# Designing a Minibinder Against Protein OPG091

The target is Protein OPG091: MSSVQLLFTATDGPLGWAIRACAWSAWSHVAMVDGDQVIESMPGHGVRRVPRAEAIQRADRYELATMPARDPARIIAAAASQIGKPYDYTAVLGIGLHRDWQQDDAWFCSELLAWSFHQASEPLFRADCVRRVTPQHLWMLAPLNQQASADVLL

The starting minibinder is: MTKKEQILAIAYKHLKNFPPNLKKLLKKYDYKEVLKKLKKGEYDDFFEITTEYDDEGFFKKQIIKIDNKIKIIYEIDDDGYFIFSAKFL

Predicted structure:
């Protein structure tokens, strides 16, 4: 069965807290897993690849979620095509104030991922709300995993 | 996975990672006591989670009821905006 993994993270610093508060999200960040790396739009860095271990280590809490996908390589390639674009701080503030302040050539972390599924013809959400997707919305779609974190469930 | 196991998994997933503003609303609950009871298989209906999809199969709404006292709704309106609401029942 083909799938894409998403890495959800949360930090307890002021920026992480602000993002979680503004987006009503348990998670301040989400990244797309590509083997031993992740593709992410990260505050201060924009869209980039980093080692997965580094992304996990910098987080106060994390979870991996496995999303069904017909063509994981196509979804990952869509995300990778955006490397070098900046992080969209105004989109985050806009979400908290119920405004569409997204910038056309910049990405909030979860927006990039939702868009990547859309670009690969495997949309998770309606086209008209893709740019407003938060980490919480992706998290709510994540299937229950009886085995990963099963010690947490039982 | 049974419905009970699914509810417990979702309950732990949400309790562990509640966002700060939702935690503020839930401040009156003893999280640790509730979590302890859920892990023991008690409070099977502590979380009731319903997901609704539109006619095209896309996510429309998720309703989370907590202890029949708090109702939390994440939804997409007809204009494509995500709406969050929460209230005490």
């Amino acid at each position: 069965m083909s799938s894409v993994q998403l890495l959800f993270t949360a930090t307890d610093g002021p920026l992480g807290w602000a993002i979680r508060a503004c987006a009503w999200s348990a998670w301040s960040h989400v990244a797309m897993v590509d083997g031993d790396q992740v593709i992410e739009s990260m505050p201060g860095h924009g869209v980039r690849r980093v080692p997965r271990a580094e992304a996990i280590q910098r987080a106060d809490r994390y979870e991996l979620a496995t999303m069904p996908a017909r063509d994981p390589a196509r979804i990952i390639a869509a995300a990778a095509s955006q490397i070098g674009k900046p992080y969209d701080y105004t989109a985050v503030l806009g979400i908290g104030l119920h405004r569409d302040w997204q910038q056309d050539d910049a990405w909030f972390c979860s927006e990039l991922l939702a868009w990547s599924f859309h670009q690969a013809s495997e949309p998770l959400f309606r086209a008209d709300c893709v740019r407003r997707v938060t980490p919480q919305h992706l998290w709510m779609l994540a299937p229950l995993n009886q085995q990963a974190s099963a010690d947490v469930l039982l | 996975m049974t419905k009970k196991e699914q509810i417990l998994a979702i309950a732990y997933k949400h309790l562990k990672n509640f966002p700060p503003n939702l935690k503020k609303l839930l401040k009156k609950y003893d999280y640790k006591e509730v979590l302890k009871k859920l892990k023991k298989g008690e409070y099977d209906d502590f979380f009731e989670i319903t997901t609704e999809y539109d006619d095209e199969g896309f996510f429309k709404k998720q309703i989370i009821k907590i202890d029949n006292k708090i109702k939390i709704i994440y939804e997409i309106d007809d204009d494509g905006y995500f709406i969050f609401s929460a209230k005490f029942l």

All structures and binding effects here are computational predictions, with no experimental measurements behind them.

## 1. Gln62Trp/Gly80Gln

In the starting design, our first reference, strand residue Gln62 rests against target Met140, and Gly80 makes a backbone hydrogen bond to target Arg132. Per the model, Gln62Trp/Gly80Gln probably impairs recognition severely. The mutant has no reliable placement on the target. Either larger side chain could crowd the interface, and losing glycine may strain the backbone.

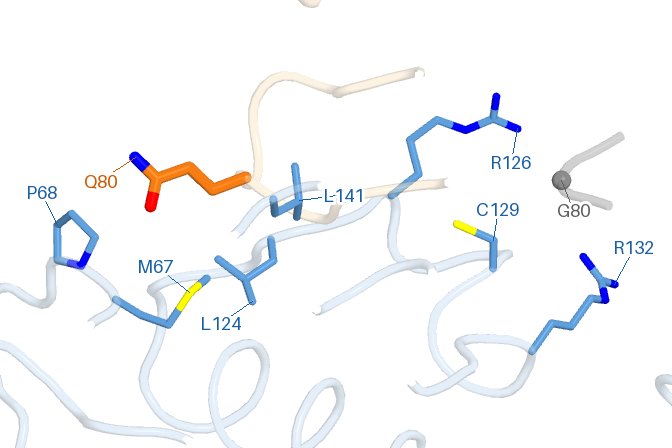
Gly80Gln overlaid on the reference pose near target Arg126, Cys129 and Arg132, with the old side chain gray, the new one orange and target residues blue. Here and below, any dashes link polar atoms that lie close in one sampled model; the text goes by what most predictions agree on, which may be fewer bonds.

## 2. Asn21Arg/Phe58Val

Asn21, in the binder's second helix, touches target Trp24, while loop residue Phe58 covers target Pro123, Phe125 and Arg126. The Asn21Arg/Phe58Val mutant is predicted to bind about as well as the reference, which stays.

Arg21 finds no stable partner and Val58 reaches only Phe125. The binder shifts, however, and its Phe59 forms a backbone hydrogen bond with target Leu124, which may help offset the losses.

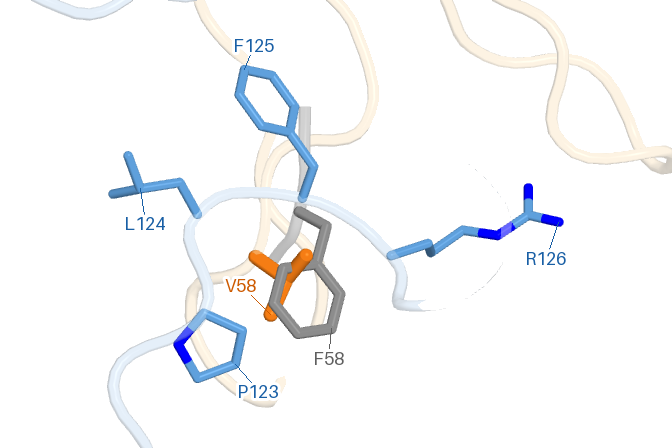
Phe58Val beside target Pro123, Leu124, Phe125 and Arg126.

## 3. His14Tyr/Lys39Phe

His14, in the binder's first helix, grazes target Gln136, and Lys39, in the third, has no consistent partner. Predicted affinity after His14Tyr/Lys39Phe is greatly improved, and this mutant becomes the reference.

Tyr14 only brushes target Met140, while Phe39 meets target Leu153, a suitably hydrophobic neighbor. The binder also repositions: its Tyr12 now hydrogen-bonds to target Glu63, and its Lys13 backbone to target Trp139. The gain may owe much to this better seating of the first helix, though neither change can be credited alone.

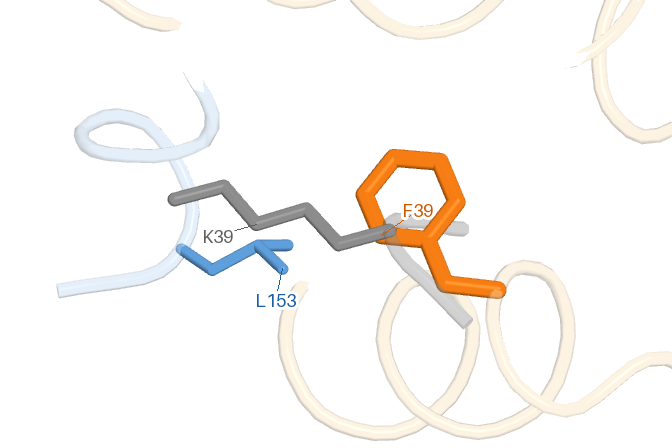
Lys39Phe near target Leu153, with the old binder overlaid on the new pose.

## 4. Pro19Ser

The binder's Pro19 sits in a loop against target Trp24, Ser25 and Ala26. If Pro19Ser is made, binding is expected to be much poorer, and no dependable pose emerges. Proline both restrains the backbone and offers a nonpolar ring to the tryptophan; small, polar serine probably does neither job.

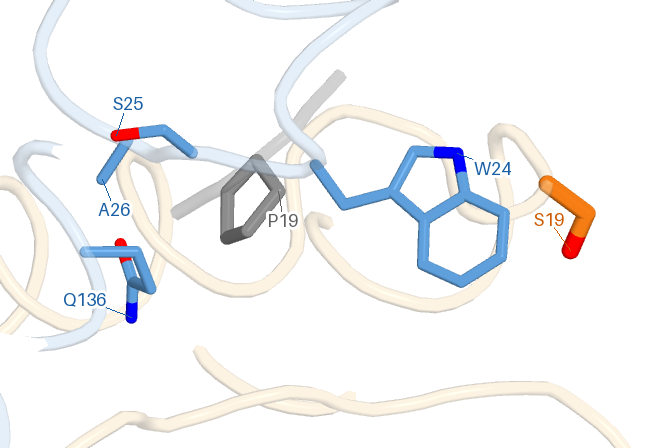
Pro19Ser overlaid on the reference pose beside target Trp24, Ser25, Ala26 and Gln136.

## 5. Met1His/Tyr74Phe

The binder's Met1 touches target Gln146. Its strand residue Tyr74 lies against target Gln136 and Met140 and hydrogen-bonds to the former. Computational scoring places Met1His/Tyr74Phe far below the reference.

His1 has no lasting contact, and Phe74 keeps both neighbors but lacks the hydroxyl for the hydrogen bond. This mutant alone cannot tell us which loss matters.

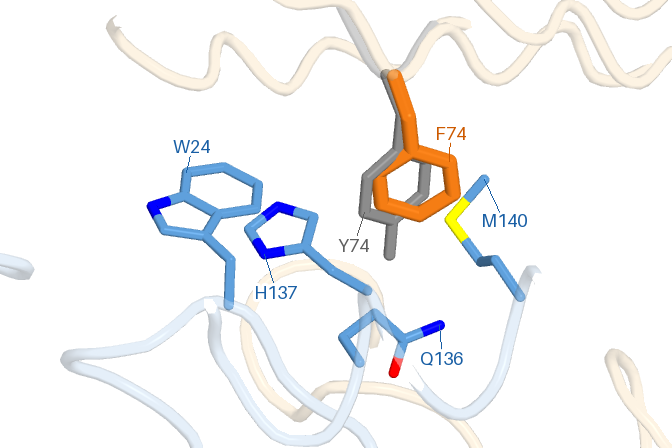
Tyr74Phe among target Trp24, Gln136, His137 and Met140.

## 6. Lys32Pro/Phe58Tyr

Lys32, in the binder's third helix, skims target Leu153 and Leu154, while Phe58 spans target residues Pro123 through Arg126. Per the model, Lys32Pro/Phe58Tyr probably weakens recognition sharply.

Pro32 makes no regular contact, Tyr58 loses Leu124, and the backbone bond from binder Lys13 to target Trp139 disappears. Proline may distort the helix, but the added hydroxyl at 58 could also contribute.

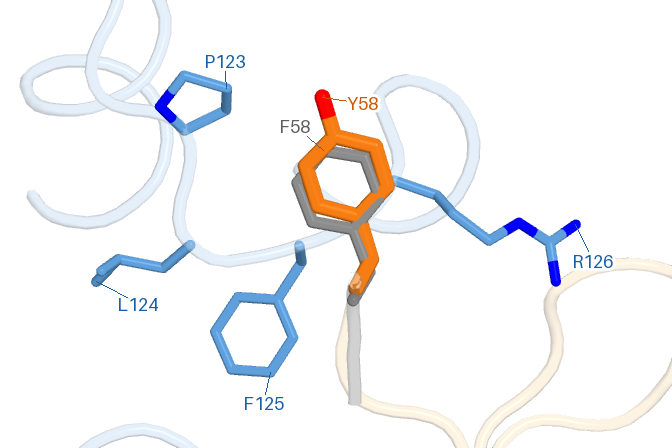
Phe58Tyr beside target Pro123, Leu124, Phe125 and Arg126.

## 7. Lys36Ile/Phe82Glu

The binder's helical Lys36 has no settled partner, whereas strand residue Phe82 nestles among target Phe125, Cys129, Arg132, Val133 and His137. The Lys36Ile/Phe82Glu mutant is predicted to be a far weaker binder than the reference, and it cannot be placed with confidence. Burying a carboxylate in this largely nonpolar pocket is the likelier cause, although the changes are not separated.

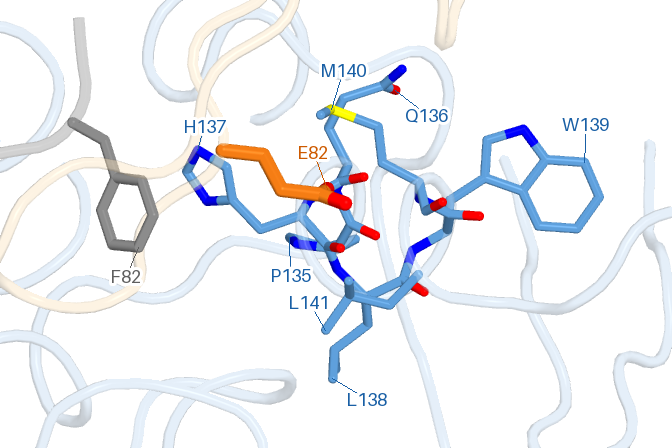
Phe82Glu overlaid on the reference pose near target Gln136, His137, Met140 and Leu141.

## 8. Gln62His

The binder's Gln62 leans on target Met140. Computed affinity after Gln62His is essentially unchanged, so the reference stays. Histidine keeps that contact, though binder Phe58 slips off target Leu124. A polar side chain of moderate size seems sufficient here.

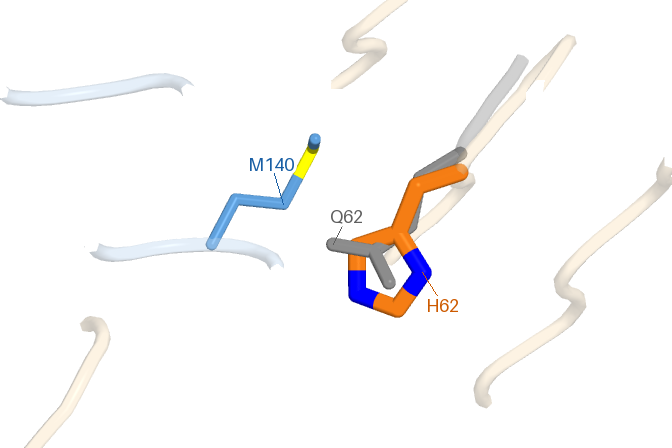
Gln62His next to target Met140.

## 9. Tyr74Phe

This change, now made alone, concerns the binder tyrosine that touches target Met140 and hydrogen-bonds to target Gln136. With Tyr74Phe, predicted binding is comparable, and the reference is kept.

The ring still contacts both residues, so the hydrogen bond appears dispensable. The drop in mutant 5 therefore probably comes from Met1His, alone or in combination.

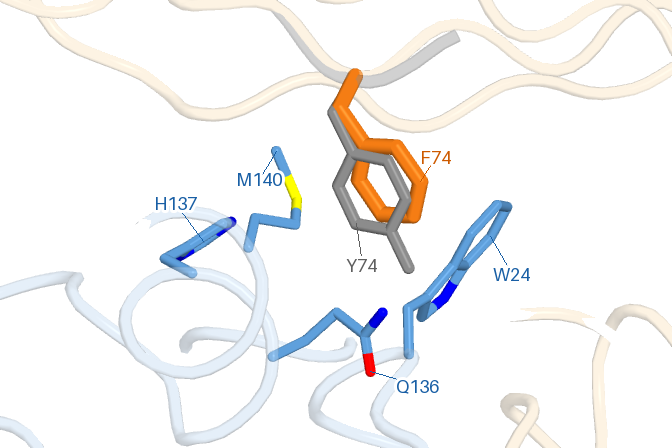
Tyr74Phe with target Trp24, Gln136, His137 and Met140.

## 10. Lys13Phe

From the binder's first helix, Lys13 hydrogen-bonds to the target backbone at Trp139, Met140 and Ala142, and also touches target Leu144. Scoring of the modelled Lys13Phe complex puts it far below the reference.

The binder moves, Phe13 lands on target Trp27 and Arg61, and binder Tyr12 loses target Glu63. Lysine's amino group can donate hydrogen bonds to several carbonyls at once, an anchor that a phenyl ring presumably cannot replace.

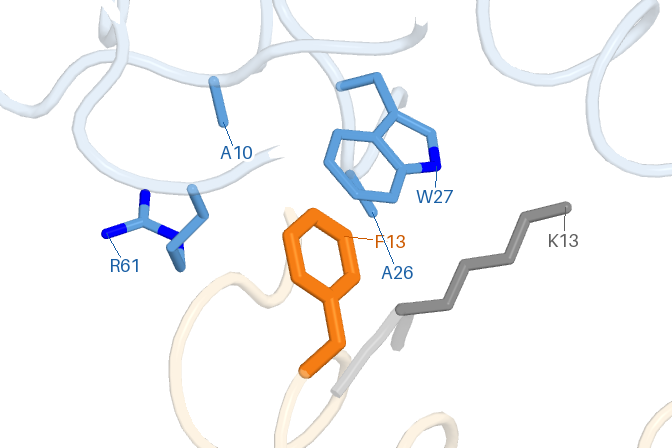
Lys13Phe near target Ala26, Trp27 and Arg61, with the old binder overlaid on the new pose.

## 11. Tyr74Trp

Binder Tyr74 still lies against target Gln136 and Met140, hydrogen-bonded to the glutamine. Per the model, Tyr74Trp probably enhances recognition. It joins His14Tyr/Lys39Phe in the new reference.

Trp74 touches the same two residues without the hydrogen bond, and binder Lys13 gives up the bond from its own backbone to target Trp139. Since phenylalanine is neutral here, the benefit plausibly comes from the broader indole ring covering this surface more fully.

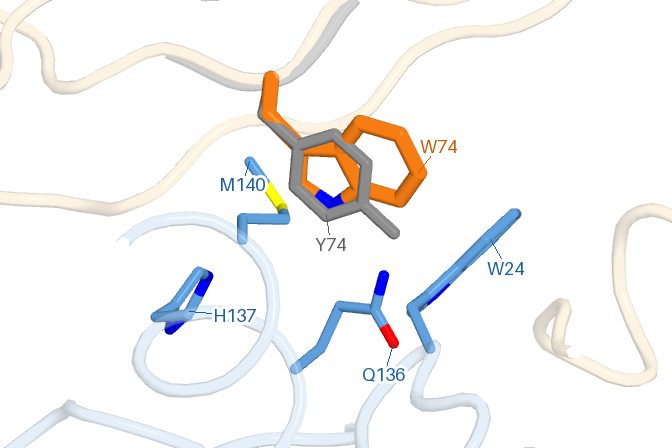
Tyr74Trp among target Trp24, Gln136, His137 and Met140.

## 12. Ala11Lys

Ala11, in the binder's first helix, has no persistent contact with the target. The Ala11Lys mutant is predicted to bind much more weakly than the reference.

Lys11 finds no partner either, but the pose changes: binder Ala9 leaves target Leu144, and binder Tyr12 leaves target Glu63. A long, charged side chain may disturb how this helix fits against the rest of the binder.

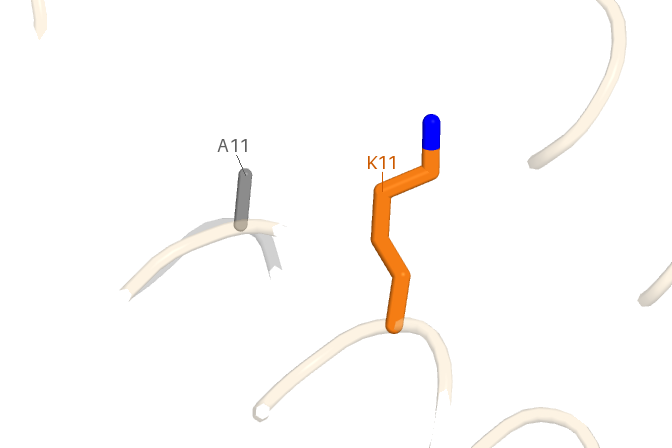
Ala11Lys with the old binder overlaid on the new pose and no target residue close enough to draw.

## 13. Lys13Tyr

Binder Lys13 retains its side-chain bonds to the target backbone at Trp139, Met140 and Ala142. Modelled affinity after Lys13Tyr is greatly reduced.

In a shifted pose, Tyr13 contacts target Arg20 and hydrogen-bonds to the backbone of target Ala21, while binder Tyr12 again loses target Glu63. Even with a hydroxyl, an aromatic ring seems unable to reproduce lysine's network.

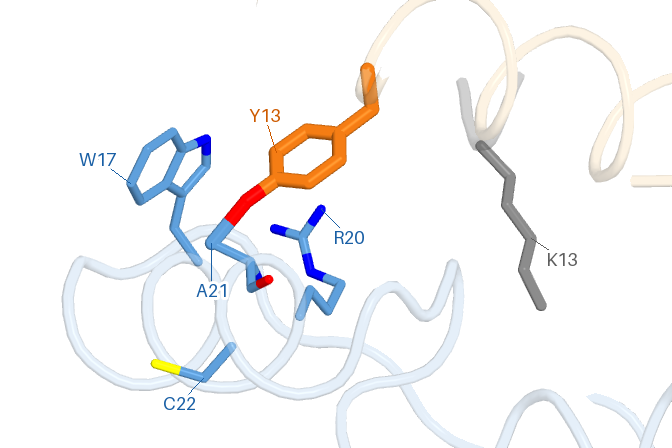
Lys13Tyr near target Trp17, Arg20 and Ala21, with the old binder overlaid on the new pose.

## 14. Pro19Asn

In the current reference, binder Pro19 touches target Trp24, Ser25 and Gln136. If Pro19Asn is made, binding is likely to be far poorer, according to the prediction.

Asn19 holds no contact, and the binder slides, pulling its Ala9 and Tyr12 from their partners. As with serine, a more flexible, polar residue appears to undo the loop's fit.

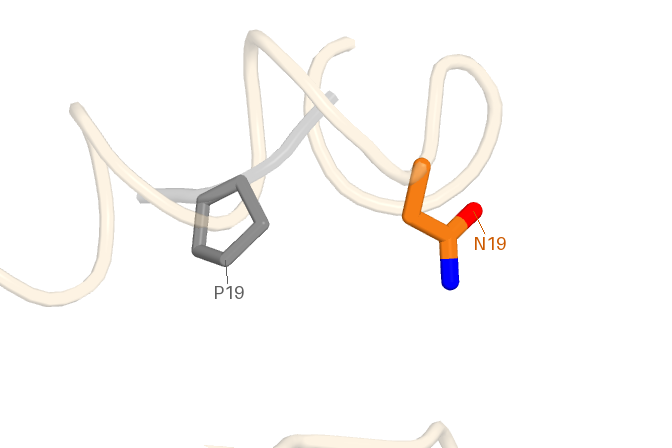
Pro19Asn with the old binder overlaid on the new pose and no target residue close enough to draw.

## 15. Leu15Phe

Leu15, in the binder's first helix, does not consistently reach the target. Computed scoring places Leu15Phe far below the reference.

Phe15 does not engage the target either, while binder Tyr12 and Lys16 gain contacts with target Leu153 and Val152, respectively. These contacts do not explain the drop; strain within the binder is one possibility.

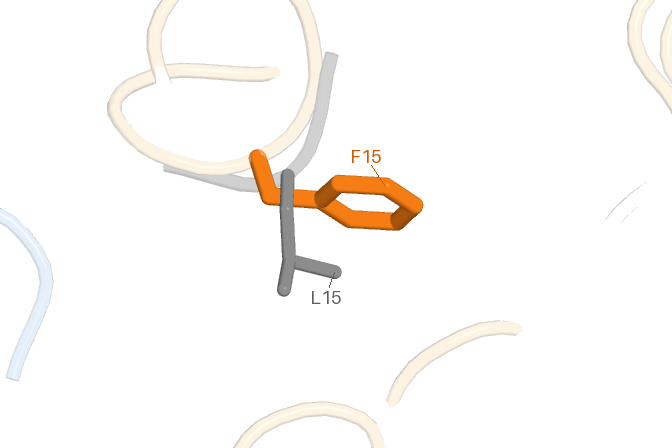
Leu15Phe, with no target residue close enough to draw.

## 16. Ala9Pro

Ala9, in the same binder helix, rests on target Leu144. Per the model, Ala9Pro probably impairs recognition.

Pro9 keeps Leu144 and adds target Asn145 and Gln146, but binder Asn17 loses its hydrogen bond to target Arg61. Proline lacks the amide hydrogen a helix needs, so distortion may outweigh the extra contact.

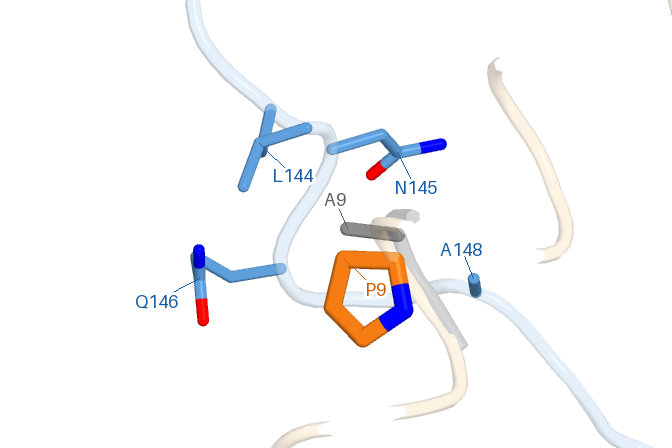
Ala9Pro beside target Leu144, Asn145, Gln146 and Ala148.

## 17. Tyr31Phe/Phe82Leu

Tyr31, in the binder's third helix, has no regular partner, and Phe82 occupies the pocket lined by target Phe125, Cys129, Arg132, Val133 and His137. The Tyr31Phe/Phe82Leu mutant is predicted to bind much like the reference, and is not carried forward.

Phe31 reaches target Val152, while Leu82 touches only target Gln136 and His137. Leucine may be tolerated because it is nonpolar, or gains elsewhere may mask its cost.

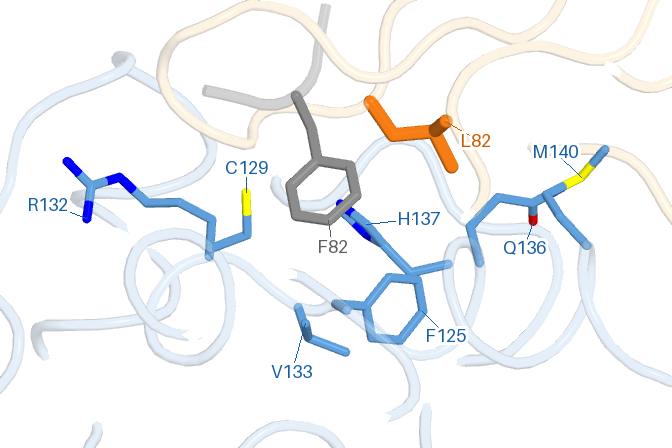
Phe82Leu among target Phe125, Cys129, Arg132, Val133, Gln136 and His137.

## The resulting design

The best design is mutant 11, His14Tyr/Lys39Phe/Tyr74Trp, predicted to bind far better than the start through a confidently modelled interface.

Its sequence is: MTKKEQILAIAYKYLKNFPPNLKKLLKKYDYKEVLKKLFKGEYDDFFEITTEYDDEGFFKKQIIKIDNKIKIIWEIDDDGYFIFSAKFL

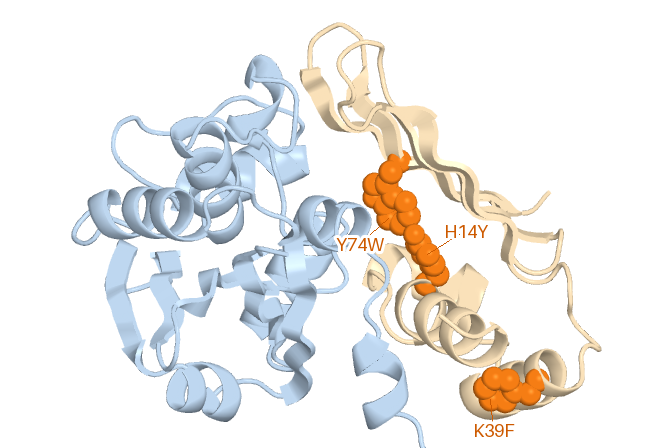
The final complex, with the target pale blue, the binder pale orange and the side chains that differ from the start as orange spheres.

## What this target wants from a binder

The predictions favor lysine at binder position 13, bonding to the target backbone at Trp139, Met140 and Ala142, and proline at 19, against target Trp24. At 74 they favor tryptophan, whose broad ring meets target Gln136 and Met140. Tyr14 and Phe39 are supported as a pair, apparently helping to seat binder Tyr12 at target Glu63.

Binder positions 58 and 82 suit nonpolar side chains near target Phe125, though each accepts a smaller one in a double mutant. Glutamine or histidine serves at 62. Backbone hydrogen bonds from binder residues 77 to 80 hold target Arg126 and Arg132, so Gly80 is prudent to keep, as is Met1.

The models argue against aromatics at 13, small polar residues at 19 and, less certainly, an acid at 82. They also disfavor proline at 9 and larger side chains at 11 and 15, suggesting that the shape of the first helix matters even where it does not touch the target.